# Mutating a minibinder against a Salinicola RCK N-terminal domain-containing protein

Target, possibly one domain of the full protein: MPAVRAHSRKRIIICGSDSAHYGLLQRLRSHCDVLALVTTEPWQHNIRLDDVPLRYPSEVPSLYRRLSIDCLVIATEDDRLEIERATADDAHWQPQWRIGESLLEELDAGDRRR

Starting binder, 75 residues: MFKFTFSEDQKLFLRYLFTQLYIRKDEIRSGNLSRKAIAYINLLRKFMAKQGVDPDDPEAVREFLAEAIEILRSQ

The two are predicted to dock like this:
Amino acid sequence: MPAVRAHSRKRIIICGSDSAHYGLLQRLRSHCDVLALVTTEPWQHNIRLDDVPLRYPSEVPSLYRRLSIDCLVIATEDDRLEIERATADDAHWQPQWRIGESLLEELDAGDRRR
Amino acid sequence: MFKFTFSEDQKLFLRYLFTQLYIRKDEIRSGNLSRKAIAYINLLRKFMAKQGVDPDDPEAVREFLAEAIEILRSQ
């Protein structure tokens, strides 16, 4: 086995579909697989922002499991609250949460250590 | 001096939305809108509302769009 394991890109959902989330998509996509963004608007369901589908908050627990999501990425705490409100019935679901800017700083620091 | 100030994320998002709407300009002019066109229009309407622009006021929308295009062009 090589000393450096095959890079397992983090698989993420970005929890929103506003300009801040689009900005995170653009900056995180070089480091991560972004598999969905979140929208509460019915007319946006399964529409794509830069080839990434928009999904409802209520779908996130299923997507998290089915797509092997490593973490949910938020721009602000309101993004987390929106998901928690929509998924209150799934009380045993405990995802990893990351603030998008903090994740970017971590990934950028990792790039510099090589 | 511009009336609106956009962050870098907001500029990226507006460029994307304007591109998507330009691609679909014939549907928009005819009023025969696809789901995708409706979705991008509604994203732009939400963006304008967050800037304090009433998206149902045609004069306010024209002023916003003209300035937004000029801001993006000045990059």
């Amino acid at each position: 086995m090589p000393a450096v394991r095959a890079h397992s890109r983090k698989r993420i959902i970005i929890c929103g579909s506003d300009s801040a989330h689009y900005g995170l998509l653009q900056r995180l996509r070089s480091h991560c697989d972004v598999l969905a963004l979140v929208t509460t608007e019915p007319w946006q369901h399964n529409i794509r922002l830069d080839d990434v589908p928009l999904r409802y908050p209520s779908e996130v627990p299923s997507l998290y499991r089915r797509l092997s999501i490593d973490c949910l990425v938020i721009a602000t705490e309101d993004d987390r609250l929106e998901i928690e409100r929509a998924t209150a019935d799934d009380a045993h679901w405990q995802p990893q949460w990351r603030i998008g800017e903090s994740l970017l700083e971590e990934l950028d620091a990792g790039d510099r250590r090589r | 001096m511009f009336k609106f100030t956009f962050s870098e994320d907001q500029k990226l998002f507006l460029r994307y939305l304007f591109t998507q709407l330009y691609i679909r300009k014939d549907e928009i002019r005819s009023g025969n809108l696809s789901r995708k066109a409706i979705a991008y229009i509604n994203l732009l309407r939400k963006f304008m509302a967050k800037q304090g622009v009433d998206p149902d006021d045609p004069e306010a929308v024209r002023e916003f769009l003209a300035e937004a295009i000029e801001i993006l062009r000045s990059q």

The binder's first helix lies against target Asp18, Ser19, Ala20 and Tyr22, reaching Arg27, Leu49 and Asp50. Its second helix runs along target Gln44, His45, Ile47 and Arg48 and also reaches Asp18. All structures and outcomes here are model predictions, untested by experiment. Each round mutates the incumbent, the best binder so far, and is judged against it.

## Round 1

Binder Phe13, in helix 1, rests against target Asp18, Ser19 and Tyr22. True or false: F13Y is predicted to cost some binding.

Prediction: False; it gains binding and becomes the incumbent. Tyr13 keeps those contacts and adds a hydrogen bond to the backbone of target Ser17, which may explain the gain.

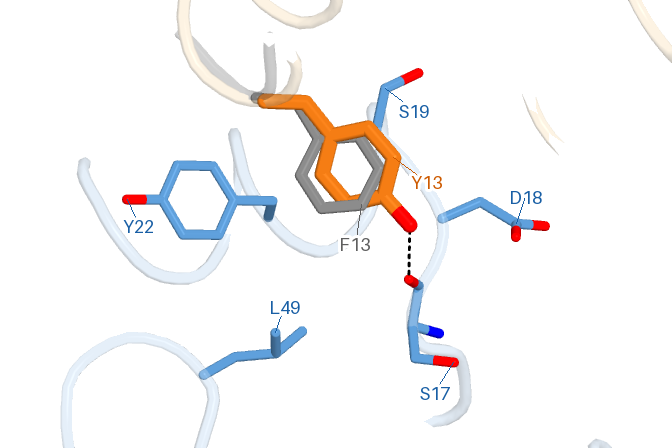
F13Y, with the old side chain gray, the new one orange, and target Ser17, Asp18, Ser19, Tyr22 and Leu49 blue. Only one of the repeated predictions is pictured each time, with dashes for its possible hydrogen bonds; only those that persist from model to model count as bonds in the text.

## Round 2

Binder Leu12, in helix 1, touches target Tyr22. Say we introduce L12A. Gain, loss, or no real change in predicted binding?

Prediction: No real change, so the incumbent stays. Ala12 still reaches target Tyr22, suggesting that a methyl group suffices in this setting.

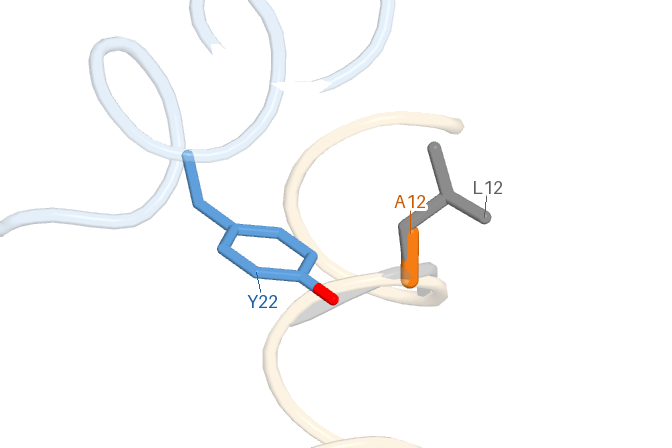
L12A beside target Tyr22.

## Round 3

In helix 2, binder Ile38 has no lasting target contact, while Lys46 forms salt bridges with target Asp18 and Glu41. Does I38P with K46E improve modelled binding, or is it a liability?

Prediction: It's a severe liability. Glu46 hydrogen-bonds to target Gln44 but puts negative charge near target Glu41, and binder Tyr13 loses its contacts with target Ser17 and Asp18. Charge repulsion and a helix strained by proline are both plausible causes, which this round cannot separate.

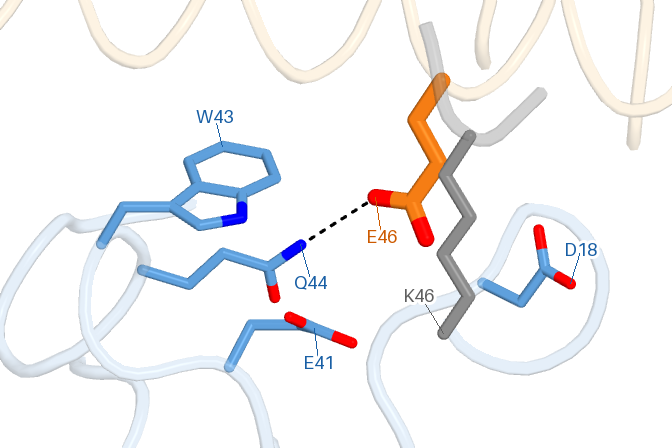
K46E among target Asp18, Glu41, Trp43 and Gln44.

## Round 4

Binder Tyr13 contacts target Ser17, Asp18, Ser19 and Tyr22. Is Y13S expected to disrupt association with the target?

Prediction: Yes, association is badly disrupted. Ser13 holds no stable contact, and the binder sits differently. Serine retains a hydroxyl, so the missing ingredient is probably the ring's reach and packing surface.

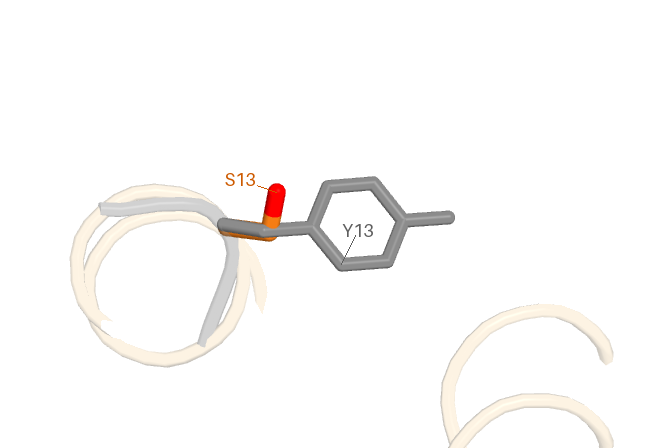
Y13S, with the old binder overlaid on the new pose and no target residue near enough to draw.

## Round 5

Binder Tyr16, in helix 1, lies against target Tyr22, Leu49 and Asp50 and hydrogen-bonds to the backbones of Arg48 and Asp50. Evaluate Y16K: is the predicted binder better, worse, or equivalent?

Prediction: Far worse. Lys16 still touches target Tyr22 and forms a salt bridge with Asp50, but the backbone bonds and Leu49 contact disappear. Binder Lys46 also lets go of target Glu41. A new charge pair apparently cannot replace tyrosine's combined packing and hydrogen bonding.

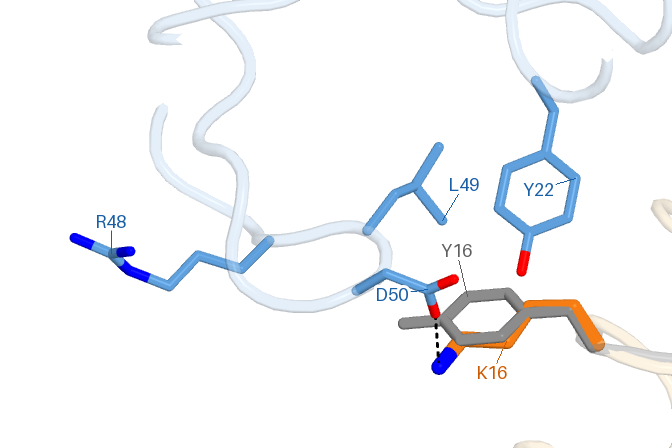
Y16K with target Tyr22, Arg48, Leu49 and Asp50.

## Round 6

Binder Ile38 makes no persistent contact with the target. True or false: I38A would cost some computed binding.

Prediction: False; binding is retained at about the same level, and the incumbent stands. Ala38 likewise stays off the target, so bulk here seems dispensable. A new hydrogen bond from binder Asn42 to target Glu41 brings no evident benefit.

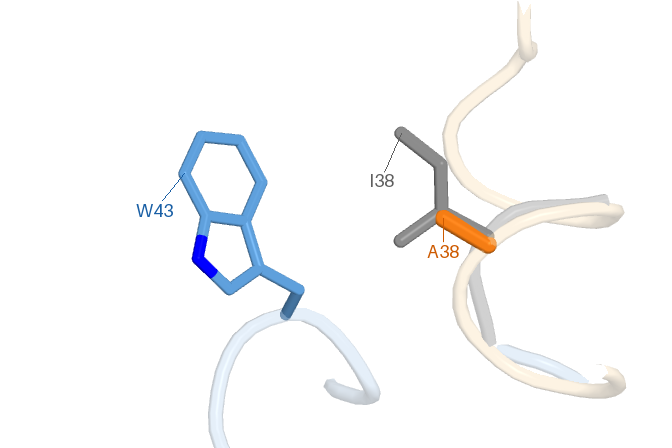
I38A near target Trp43.

## Round 7

Binder Asn42, in helix 2, has no regular partner on the target. Say we introduce N42Y. Gain, loss, or no real change in expected binding?

Prediction: No real change, and Asn42 stays. Tyr42 leans on target Pro42 and Trp43, but the contacts do not explain why this extra packing earns nothing.

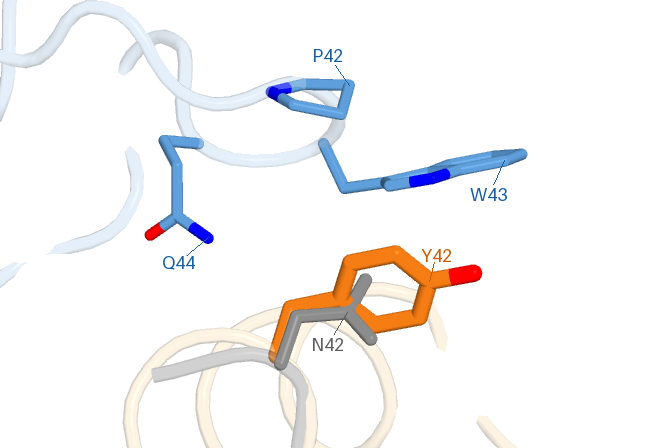
N42Y with target Pro42, Trp43 and Gln44.

## Round 8

Binder Lys46 pairs with target Asp18 and Glu41. Does K46E alone improve predicted binding, or is it a liability?

Prediction: It's a major liability. The binder can no longer be placed reliably, so its new contacts are unknown. Putting a carboxylate between two acidic target residues likely turns attraction into repulsion. This mutation could account for round 3 even without the proline.

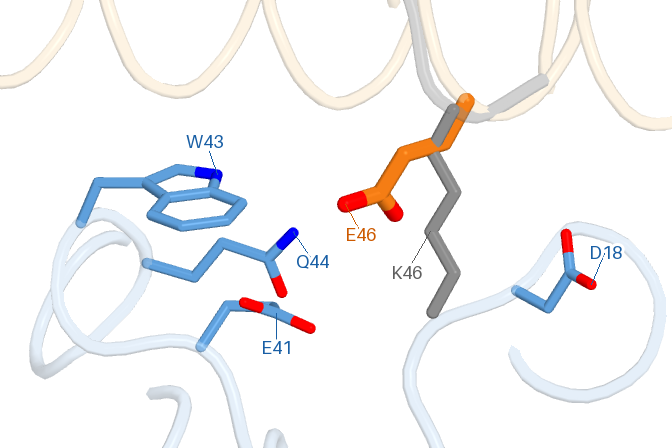
K46E with target Asp18, Glu41, Trp43 and Gln44.

## Round 9

Binder Ile69, in helix 3, has no sustained target contact. Does I69K disrupt the modelled association?

Prediction: No, association is essentially unaffected, and the incumbent remains. Lys69 finds no target partner either, which probably explains the tolerance. Elsewhere, binder Arg35 picks up contact with target Ile47.

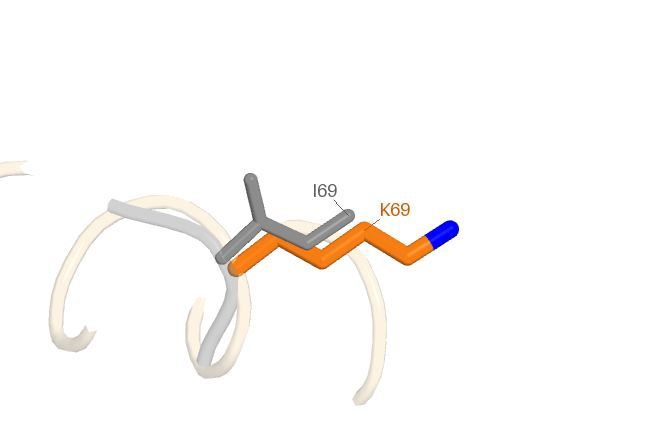
I69K, with no target residue close enough to show.

## Round 10

Binder Leu12 touches target Tyr22, and binder Leu43, in helix 2, touches target Gln44. Evaluate L12A with L43M: a better, worse, or equivalent binder in the model?

Prediction: A worse binder. Ala12 keeps its contact and Met43 meets target Gln44 and Leu49. However, binder Tyr13 loses its hydrogen bond to target Ser17, and binder Lys46 no longer packs against target Glu41. Since L12A alone is neutral, the cause could be either L43M or the combination.

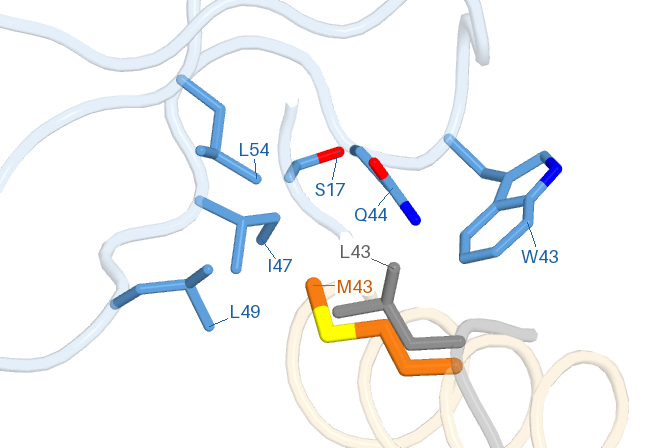
L43M amid target Trp43, Gln44, Ile47 and Leu49.

## Round 11

Binder Leu12 sits against target Tyr22, while binder Phe47, in helix 2, only grazes target Ser19. True or false: L12A with F47W is expected to cost binding.

Prediction: True, much binding is lost. Ala12 still meets target Tyr22, and Trp47 merely brushes target Asp18 and Ser19, so the contacts leave the drop unexplained. The larger indole may fit poorly, but F47W is not tested alone.

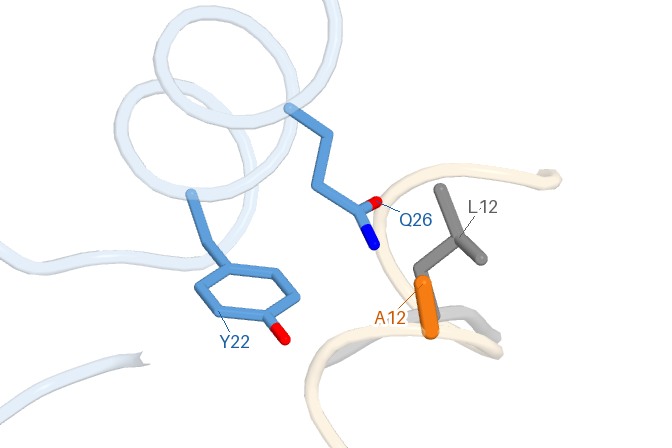
L12A with target Tyr22 and Gln26.

## Round 12

Binder Tyr16 engages target Tyr22, Arg48, Leu49 and Asp50, and binder Leu43 meets target Gln44. Say we introduce Y16D and L43K. Gain, loss, or no real change in computed binding?

Prediction: Loss. The pose shifts, with Asp16 only skimming target Ile47 and Arg48 and Lys43 finding no steady partner. Both mutations put charge where uncharged side chains had packed, which probably suits this partly hydrophobic surface poorly. Their separate shares are unknown.

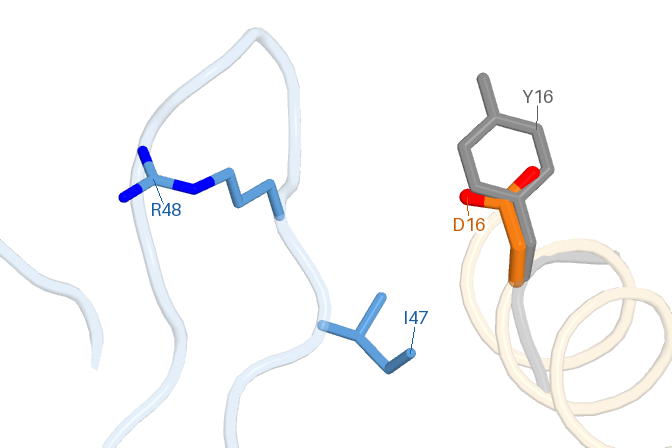
Y16D near target Ile47 and Arg48, with the old binder overlaid on the new pose.

## Round 13

Binder Tyr13 hydrogen-bonds to target Ser17 and covers Asp18, Ser19 and Tyr22; binder Leu43 touches target Gln44. Does Y13F with L43I improve predicted binding, or is it a liability?

Prediction: It's a large liability. Phe13 keeps the packing without the hydrogen bond, Ile43 touches target Trp43 and Gln44, and binder Lys46 loses its packing against target Glu41. Undoing round 1 likely contributes, and β-branched isoleucine may also suit the helix less well.

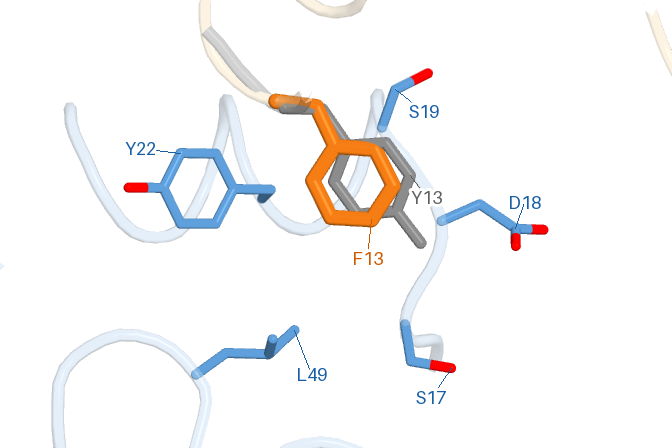
Y13F with target Ser17, Asp18, Ser19 and Tyr22.

## Round 14

Binder Leu43 rests on target Gln44. Is L43M alone expected to disrupt association?

Prediction: No, association is promoted, and L43M joins F13Y in the incumbent. Met43 trades target Gln44 for Trp43 and Leu49, plausibly because its flexible, unbranched chain reaches these hydrophobic partners. Binder Asp9, Arg35 and Asn42 gain contacts with target Ala20, Ile47 and Trp43, respectively.

The hydrogen bonds from binder Tyr13 to target Ser17 and binder Tyr16 to target Arg48 lapse, so neither seems essential. Comparison with round 10 suggests that Leu12 matters once Met43 is present.

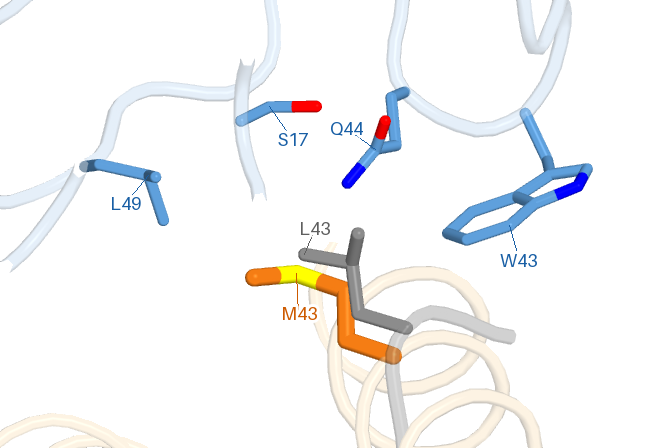
L43M with target Ser17, Trp43, Gln44 and Leu49.

## Round 15

Binder Tyr13 covers target Asp18, Ser19 and Tyr22, and binder Lys50, in helix 2, forms a salt bridge with that same Asp18. Evaluate Y13T with K50I: is the predicted binder better, worse, or equivalent?

Prediction: Far worse. Neither new residue keeps hold of the target, and the binder adopts another pose. Losing the ring echoes round 4, though the missing salt bridge may add to the damage.

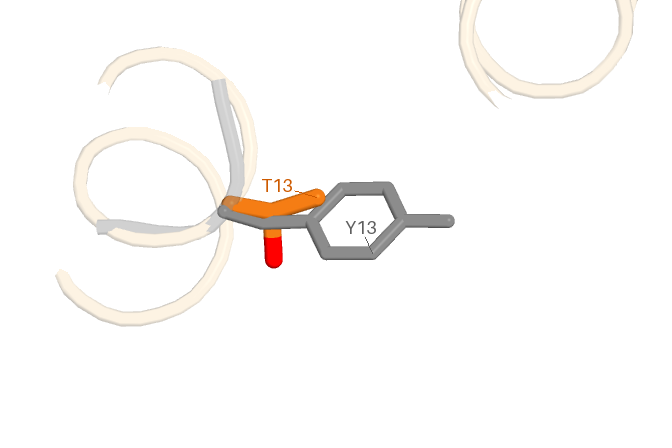
Y13T, with the old binder superimposed on the new pose and no target residue within drawing range.

## Round 16

In helix 2, binder Lys36 now only grazes target Ile47, while binder Ala39 rests against it. True or false: K36E with A39M would cost some modelled binding.

Prediction: False; the pair gains binding and is kept. Met39 spreads across target Trp43, Gln44 and Ile47, while Glu36 hardly reaches Ile47. Binder Lys46 gains contact with target Trp43, and binder Tyr40 loses its hydrogen bond to the backbone of target Arg48. Broader hydrophobic packing is a plausible reason, but neither mutation can be credited alone.

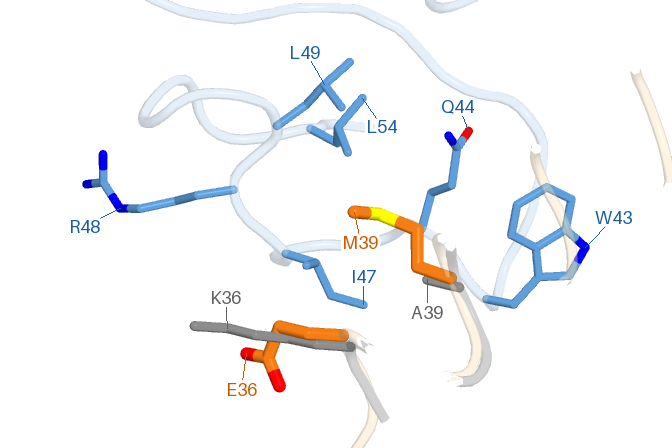
A39M and K36E with target Trp43, Gln44, Ile47 and Arg48.

## What this target wants

The best design carries F13Y, K36E, A39M and L43M. It has a confidently modelled interface and is predicted to bind far better than the start.

Final binder: MFKFTFSEDQKLYLRYLFTQLYIRKDEIRSGNLSREAIMYINMLRKFMAKQGVDPDDPEAVREFLAEAIEILRSQ

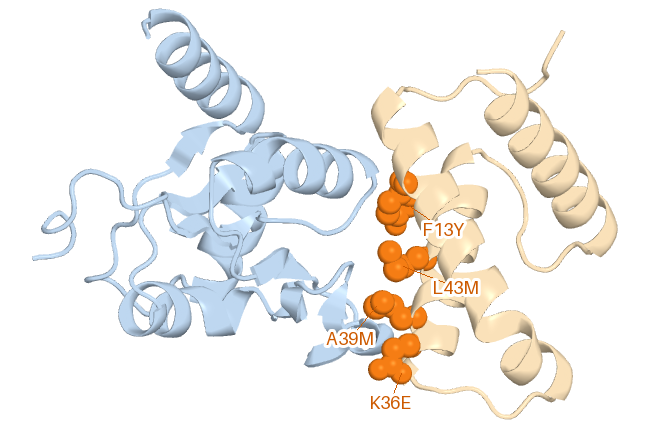
The final complex, with the target pale blue, the binder pale orange and the mutated side chains as orange spheres.

On binder helix 1, the predictions favor tyrosines at 13 and 16, whose rings meet target Tyr22 and its neighbors. Leu12 supports them, and Asp9 pairs with target Arg27, though Asp9 is never varied.

On helix 2, they favor flexible hydrophobic side chains facing target Trp43, Ile47 and Leu49: methionine at 43 and, tested only alongside K36E, at 39. They also favor positive charge at 46, facing target Asp18 and Glu41, and possibly at 50. Binder positions 38, 42 and 69 tolerate the single mutations tried.

The predictions argue against small or charged replacements for the tyrosines and against an acid at 46. I38P, L43I, L43K, F47W and K50I are suspect but appear only in losing pairs. Even a mutation that is neutral alone can cost predicted binding in combination, as L12A does with L43M.